A nanobody against bacterial NADH-quinone oxidoreductase subunit C

The starting design is a nanobody that rests against a helix and neighbouring strands of bacterial NADH-quinone oxidoreductase subunit C.

Target sequence: MRWHRQWGDDTVVLKREATLDVCRFLRHDPDLLYDLFIDLTVVDYLPREPRFEIVVHLYSVAHKHRLRLKVLLEESDLVMDTLTGVWRGSDWFEREAWDMYGVVFRGHPNLKRILLYERFEGHPLRKDYPIDRRQPLIGPKN

Starting nanobody: DVQLVESGGGLVQPGGSLRLSCAASESTEGLGFDAWYRQGPGEQRELVAVIIAETFIKYADSVKGRFTISRDNAKNMVYLLMSNLRPEDTAVYYCNRGYGGPWGQGTQVTVSS

The predicted pose of the binder on its target:
Amino acid sequence: MRWHRQWGDDTVVLKREATLDVCRFLRHDPDLLYDLFIDLTVVDYLPREPRFEIVVHLYSVAHKHRLRLKVLLEESDLVMDTLTGVWRGSDWFEREAWDMYGVVFRGHPNLKRILLYERFEGHPLRKDYPIDRRQPLIGPKN
Amino acid sequence: DVQLVESGGGLVQPGGSLRLSCAASESTEGLGFDAWYRQGPGEQRELVAVIIAETFIKYADSVKGRFTISRDNAKNMVYLLMSNLRPEDTAVYYCNRGYGGPWGQGTQVTVSS
């Protein structure tokens, strides 16, 4: 079966400043209705600039179609608007992206670490995180 | 602060063609989407065509195959090429780039024999 080649997702590359308005449109327009938030992930393309790519997967239950969004962010300004106002399901994924990569989501109701302790130094899934540097997985007492 | 001005409407015979234009007062570079809507007499405003970024294009089923949306970023212009026009395409046409945004005055298209 050739479903993977025939059903490859449409992909839209958005500028950061347009992302929230496009997301509202994608979710609410009757002909689009991308109401299911699948996931949000981060790709680190070091040494490329823009270094970071935010990848979002969406699905429309009513129309049975998928969409991939990509937002390119520079290391020196690693921030975008939270999508939690459009899809509540983005909450945990945005916290993971912050925790592991340092992506800031403006307006997120509780953008705190979820996998590492609060005072953990750095973002361990970045390609330039020192391989010989180790920190305790259980944080010290404050 | 971006102003959008629609033009290119008019009276046309069934089967005819028109090209609508939408002039932006500022660059369209980096904008999320450009859309054309229409509103017929006594009807609600409906989405006709949208282009997101450079590559994602969607049309209402009623115009698919007859209308083409396009963008010229160098001229800050968005176009709607309408061909094989029908009386039911009669409406005021609006361009927009904000969900629910402020609406301009639009351009009237009338298809009548």

Numbering runs sequentially along each chain, without an antibody scheme. Binder Phe33, Leu47, Val50, Ile52 and Tyr99 gather around target Phe25. Binder Phe56 covers target Asp10, Val12 and Leu67, while binder Glu29 forms a salt bridge with target Lys15. All structures and outcomes here are a model's predictions, unverified by measurement. Each candidate carries swaps in the reference, the best binder design so far.

Problem: What follows from changing threonine 55 to valine and lysine 58 to arginine?

Solution: The candidate is predicted to bind far worse. Binder Thr55 grazes target Thr11 in the reference, and binder Lys58 rests on target Leu32. The candidate cannot be placed reliably, so contacts offer no explanation.

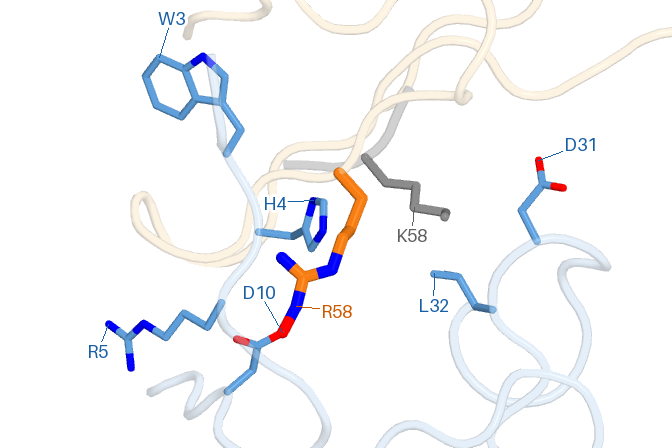
Lysine 58 to arginine, old side chain gray and new orange, with target residues including Trp3, Asp10 and Leu32 in blue. Here and below, any dashes link polar atoms that lie close in one sampled model; the description keeps to bonds found in a majority of the models.

Problem: What about threonine 55 to serine with lysine 58 to arginine?

Solution: The predicted effect is positive, and this becomes the reference. The pose shifts: binder Arg58 lies against target Trp3 and Trp7 and pairs with target Asp10, while binder Leu31 and Glu54 engage target Lys15. Ser55 has no lasting contact, yet it alone distinguishes this candidate from the previous one, suggesting that this CDR2 position prefers serine to branched, nonpolar valine.

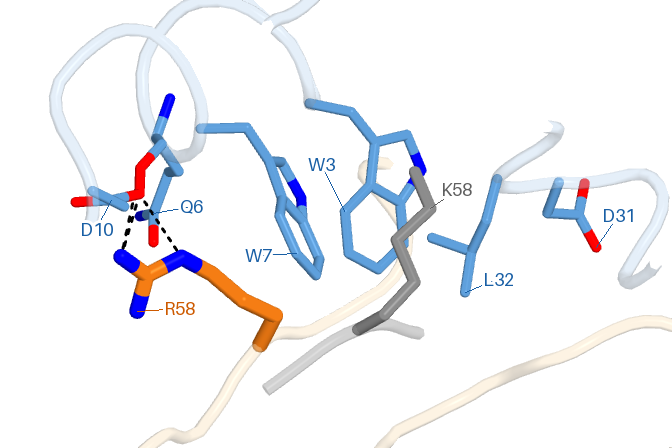
Lysine 58 to arginine, with target Trp3, Trp7 and Asp10.

Problem: How do tyrosine 59 to valine and glycine 98 to histidine fare?

Solution: They are predicted to boost binding, and both carry forward. Unlike glycine, binder His98 hydrogen-bonds to target Asp21, as the binder's Tyr99 backbone now does too. Position 59 stays peripheral. Satisfying that carboxylate may outweigh the lost salt bridge between binder Glu54 and target Lys15.

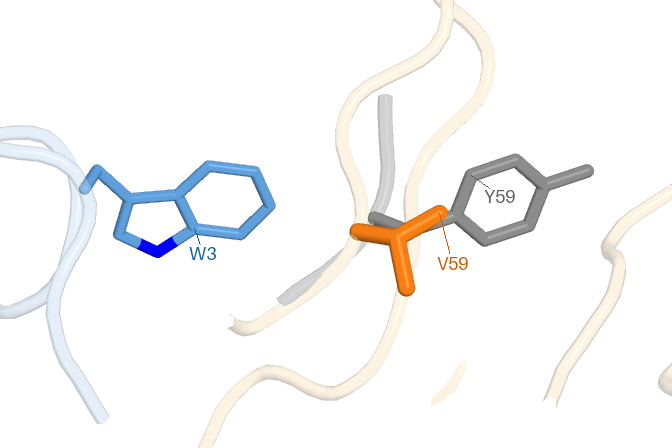
Tyrosine 59 to valine, with target Trp3.

Problem: What comes of leucine 31 to aspartate, phenylalanine 33 to tyrosine and valine 59 back to tyrosine?

Solution: This is a better predicted binder and the new reference. Binder residue 31 still meets target Lys15, residue 33 still covers target Val22 and Phe25, and binder Leu47 now reaches target Asp29. An acid may suit the nearby lysine, but no swap can be credited individually.

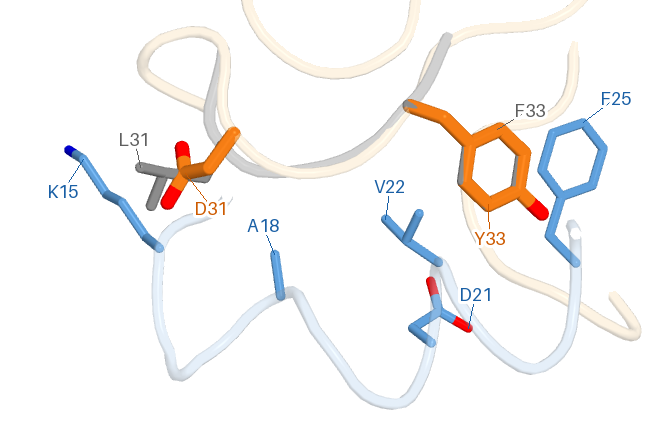
Phenylalanine 33 to tyrosine and leucine 31 to aspartate, with target Lys15, Val22 and Phe25.

Problem: What happens with phenylalanine 56 to glycine and histidine 98 to tyrosine?

Solution: They are predicted to diminish binding greatly. Binder Phe56 spans target Trp3, Asp10, Val12 and Leu67, whereas glycine only brushes Val12, probably leaving the patch uncovered. Binder Tyr98 also lacks histidine's hydrogen bond to target Asp21.

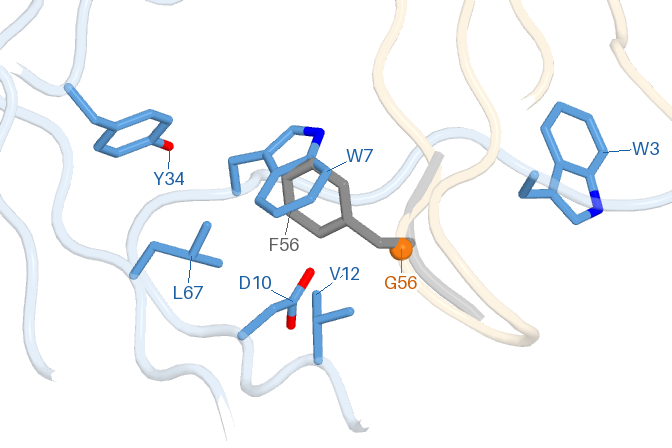
Phenylalanine 56 to glycine, with target Trp3, Val12 and Leu67.

Problem: How do tyrosine 33 to lysine and phenylalanine 56 to tyrosine compare with the reference?

Solution: The predicted effect is strongly negative, and no dependable pose emerges. Both swaps add polarity where binder rings cover nonpolar residues, including target Val22, Phe25 and Val12, so either could be responsible.

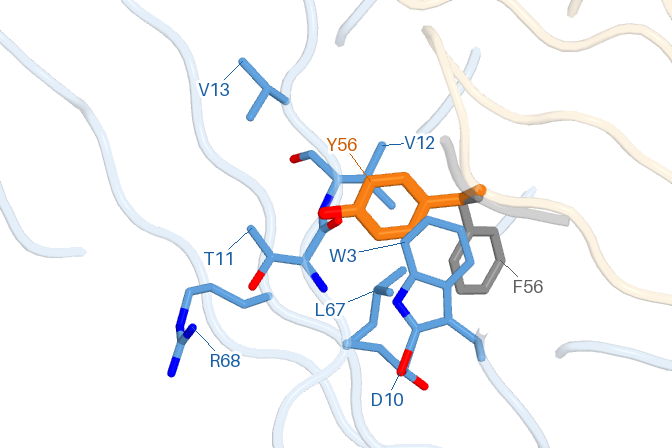
Phenylalanine 56 to tyrosine, overlaid on the reference pose, with target Trp3, Val12 and Leu67.

Problem: What is the effect of phenylalanine 56 to valine with tyrosine 59 to asparagine?

Solution: This is a much poorer predicted binder, with uncertain placement. Binder Tyr59 has no stable target contact to lose, so suspicion falls on valine, which is hydrophobic but perhaps too short to replace the ring.

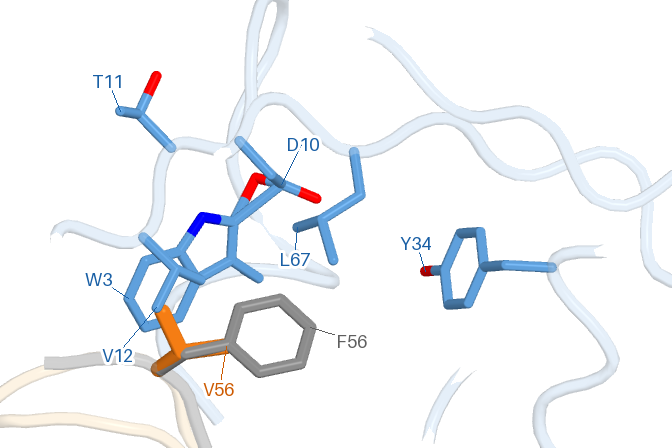
Phenylalanine 56 to valine, overlaid on the reference pose, with target Trp3, Val12 and Leu67.

Problem: What results from alanine 53 to serine, tyrosine 59 to valine and tyrosine 99 to alanine?

Solution: The candidate is predicted to bind worse. Binder Ala99 keeps the backbone bond to target Asp21 and still meets target Arg24 and Phe25, but loses target His28. The missing ring may outweigh the gains, which include a hydrogen bond from binder Ser53 to the target's Val13 backbone.

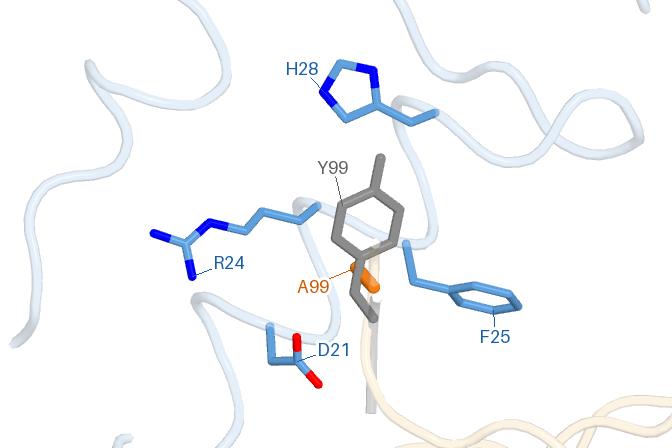
Tyrosine 99 to alanine, with target Asp21, Arg24, Phe25 and His28.

Problem: How does serine 55 to valine with tyrosine 99 to tryptophan fare?

Solution: The pair is predicted to be very damaging. Binder Trp99 retains tyrosine's packing partners and adds target Asp29, but the pose shifts and the backbone bond to target Asp21 disappears. Binder Val55, which skims target Trp3 and Thr11, may again contribute.

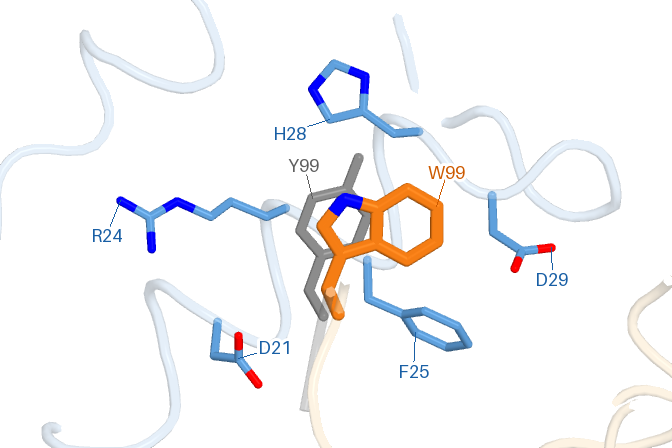
Tyrosine 99 to tryptophan, with target Asp21, Phe25, His28 and Asp29.

Problem: And serine 55 to aspartate with tyrosine 99 to arginine?

Solution: The predicted effect is negative. Binder Arg99 retains only target His28, and binder Asp55 finds no steady partner. Both hydrogen bonds to target Asp21 vanish, as does binder Tyr33's contact with target Val22. Arginine may sit poorly beside the target's like-charged Arg24.

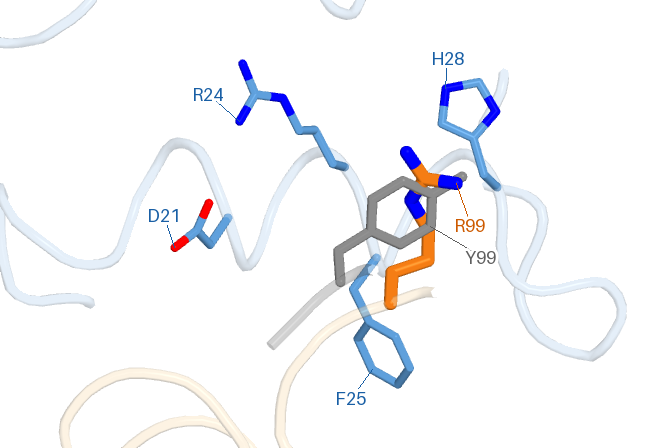
Tyrosine 99 to arginine, with target Asp21, Arg24 and His28.

Problem: What do arginine 58 to alanine and arginine 97 to leucine do?

Solution: They are predicted to diminish binding sharply, leaving no trustworthy pose. In the reference, binder Arg58 leans on target Trp3 and binder Arg97 grazes target Asp21. Lost packing or lost positive charge near target acids could each matter.

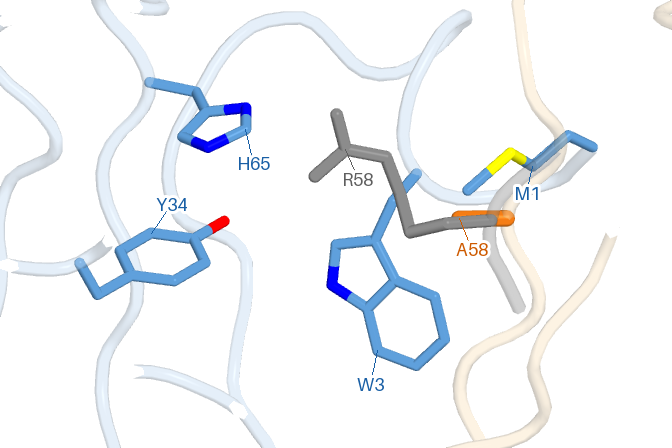
Arginine 58 to alanine, overlaid on the reference pose, with target Trp3, Tyr34 and His65.

Problem: What follows from tyrosine 33 to tryptophan, serine 55 to aspartate and arginine 97 to glutamate?

Solution: The candidate is predicted to bind much worse. Without a reliable pose, explanations are tentative: tryptophan may crowd target Val22 and Phe25, where tyrosine fits, and glutamate may repel target Asp21.

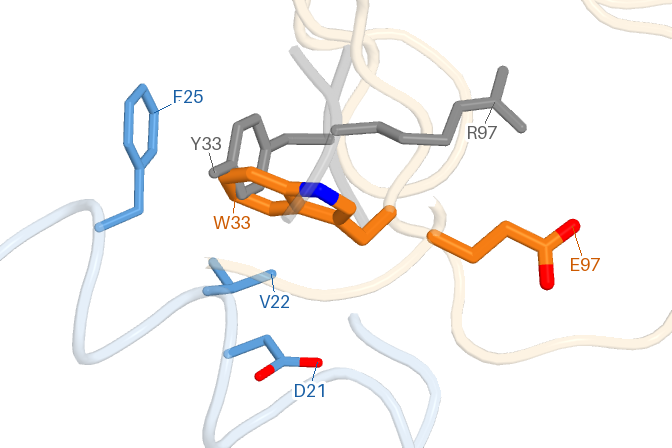
Tyrosine 33 to tryptophan and arginine 97 to glutamate, with target Asp21, Val22 and Phe25.

Problem: What about glutamate 29 to aspartate, glycine 32 to alanine and tyrosine 99 to asparagine?

Solution: This is a far poorer predicted binder. Binder residue 29 stays unengaged, and Ala32 sits more snugly against target Ala18 and Val22. However, binder Asn99 keeps none of tyrosine's contacts and His98 loses its hydrogen bond to target Asp21, suggesting a loosened CDR3.

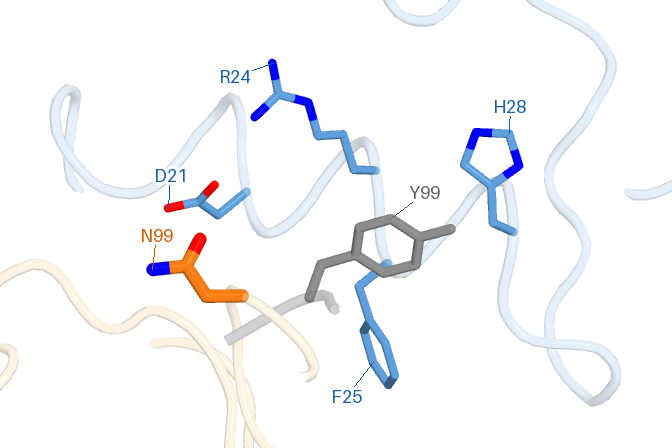
Tyrosine 99 to asparagine, with target Asp21, Arg24, Phe25 and His28.

Problem: How do phenylalanine 56 to leucine and tyrosine 99 to arginine perform?

Solution: The predicted effect is severely negative, and the binder's position is unresolved. Replacing both rings plausibly weakens the modelled hold on the target's strands and helix at once.

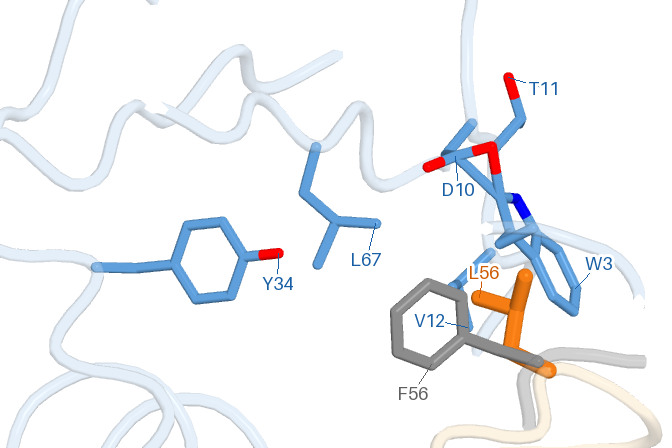
Phenylalanine 56 to leucine, overlaid on the reference pose, with target Trp3, Val12 and Leu67.

Problem: What happens with aspartate 31 to asparagine and tyrosine 99 to phenylalanine?

Solution: These swaps are predicted to be highly damaging. Binder residue 31 leaves target Lys15 and only brushes target Val12 and Val13. Binder Phe99 has no lasting contact, and both hydrogen bonds to target Asp21 are gone. The missing charge, the missing hydroxyl or both may be responsible.

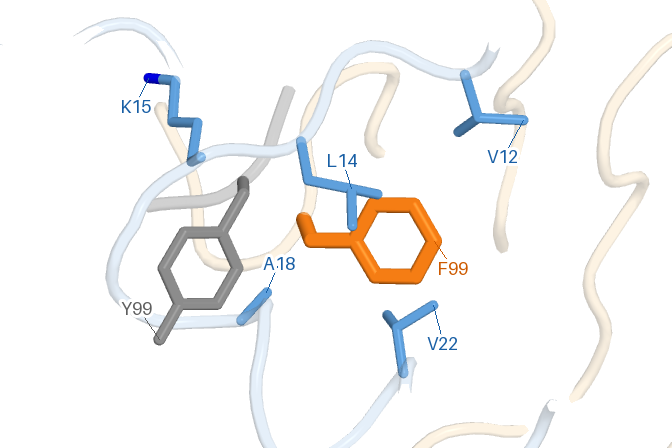
Tyrosine 99 to phenylalanine, with the old binder overlaid on the new pose and target Lys15, Ala18 and Val22.

Problem: What comes of alanine 53 to isoleucine, phenylalanine 56 to valine and isoleucine 57 to histidine?

Solution: The candidate is predicted to bind far worse and cannot be placed with confidence. Valine again removes the binder's ring over target Val12, and binder Ile53 might crowd the strand that alanine skims. Binder Ile57 has no firm target contact to lose.

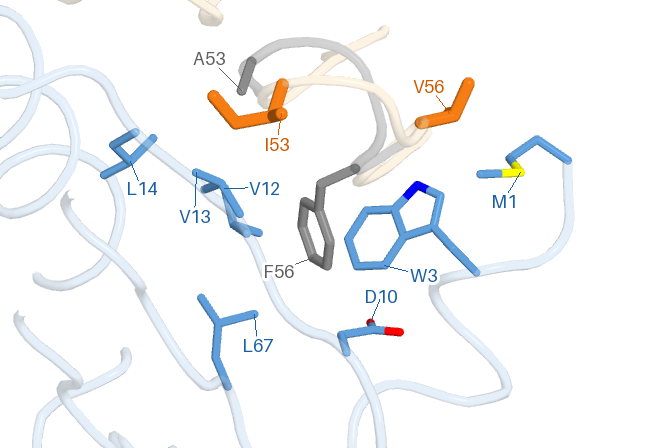
Phenylalanine 56 to valine and alanine 53 to isoleucine, with target Val12, Val13, Leu14 and Leu67.

The best design overall is the fourth candidate: DVQLVESGGGLVQPGGSLRLSCAASESTEGDGYDAWYRQGPGEQRELVAVIIAESFIRYADSVKGRFTISRDNAKNMVYLLMSNLRPEDTAVYYCNRHYGGPWGQGTQVTVSS

It differs from the start in having Asp31, Tyr33, Ser55, Arg58 and His98. It is predicted to bind far better, with moderate confidence in the modelled interface.

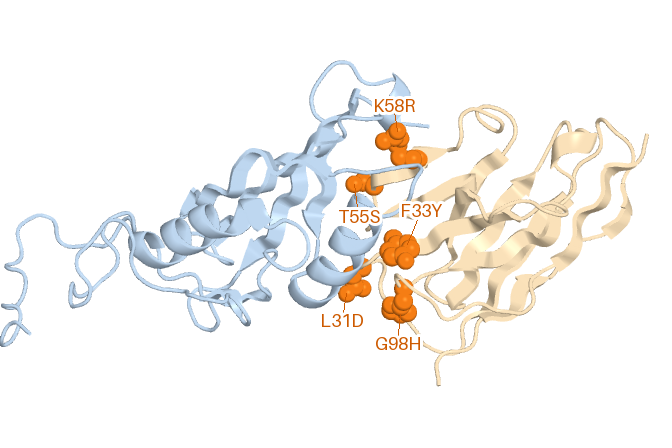
The final complex, target pale blue and binder pale orange, with side chains that differ from the start as orange spheres.

For this target, the predictions favor nonpolar cover over its Phe25, supplied by binder Tyr33, Leu47, Val50 and Ile52. Two binder rings extend that cover: Phe56 over target Trp3, Val12 and Leu67, and Tyr99 along target Arg24, Phe25 and His28. Around them, the favored design has His98 and the Tyr99 backbone hydrogen-bonded to target Asp21, Arg58 against target Trp3, an acid at 31 beside target Lys15, and a small serine at 55.

The predictions argue against valine at binder position 55. Every candidate that replaces Phe56 or Tyr99, removes Arg58 or Arg97, or puts lysine or tryptophan at 33 is also a poorer predicted binder, although those swaps always come with others, so their individual costs remain uncertain.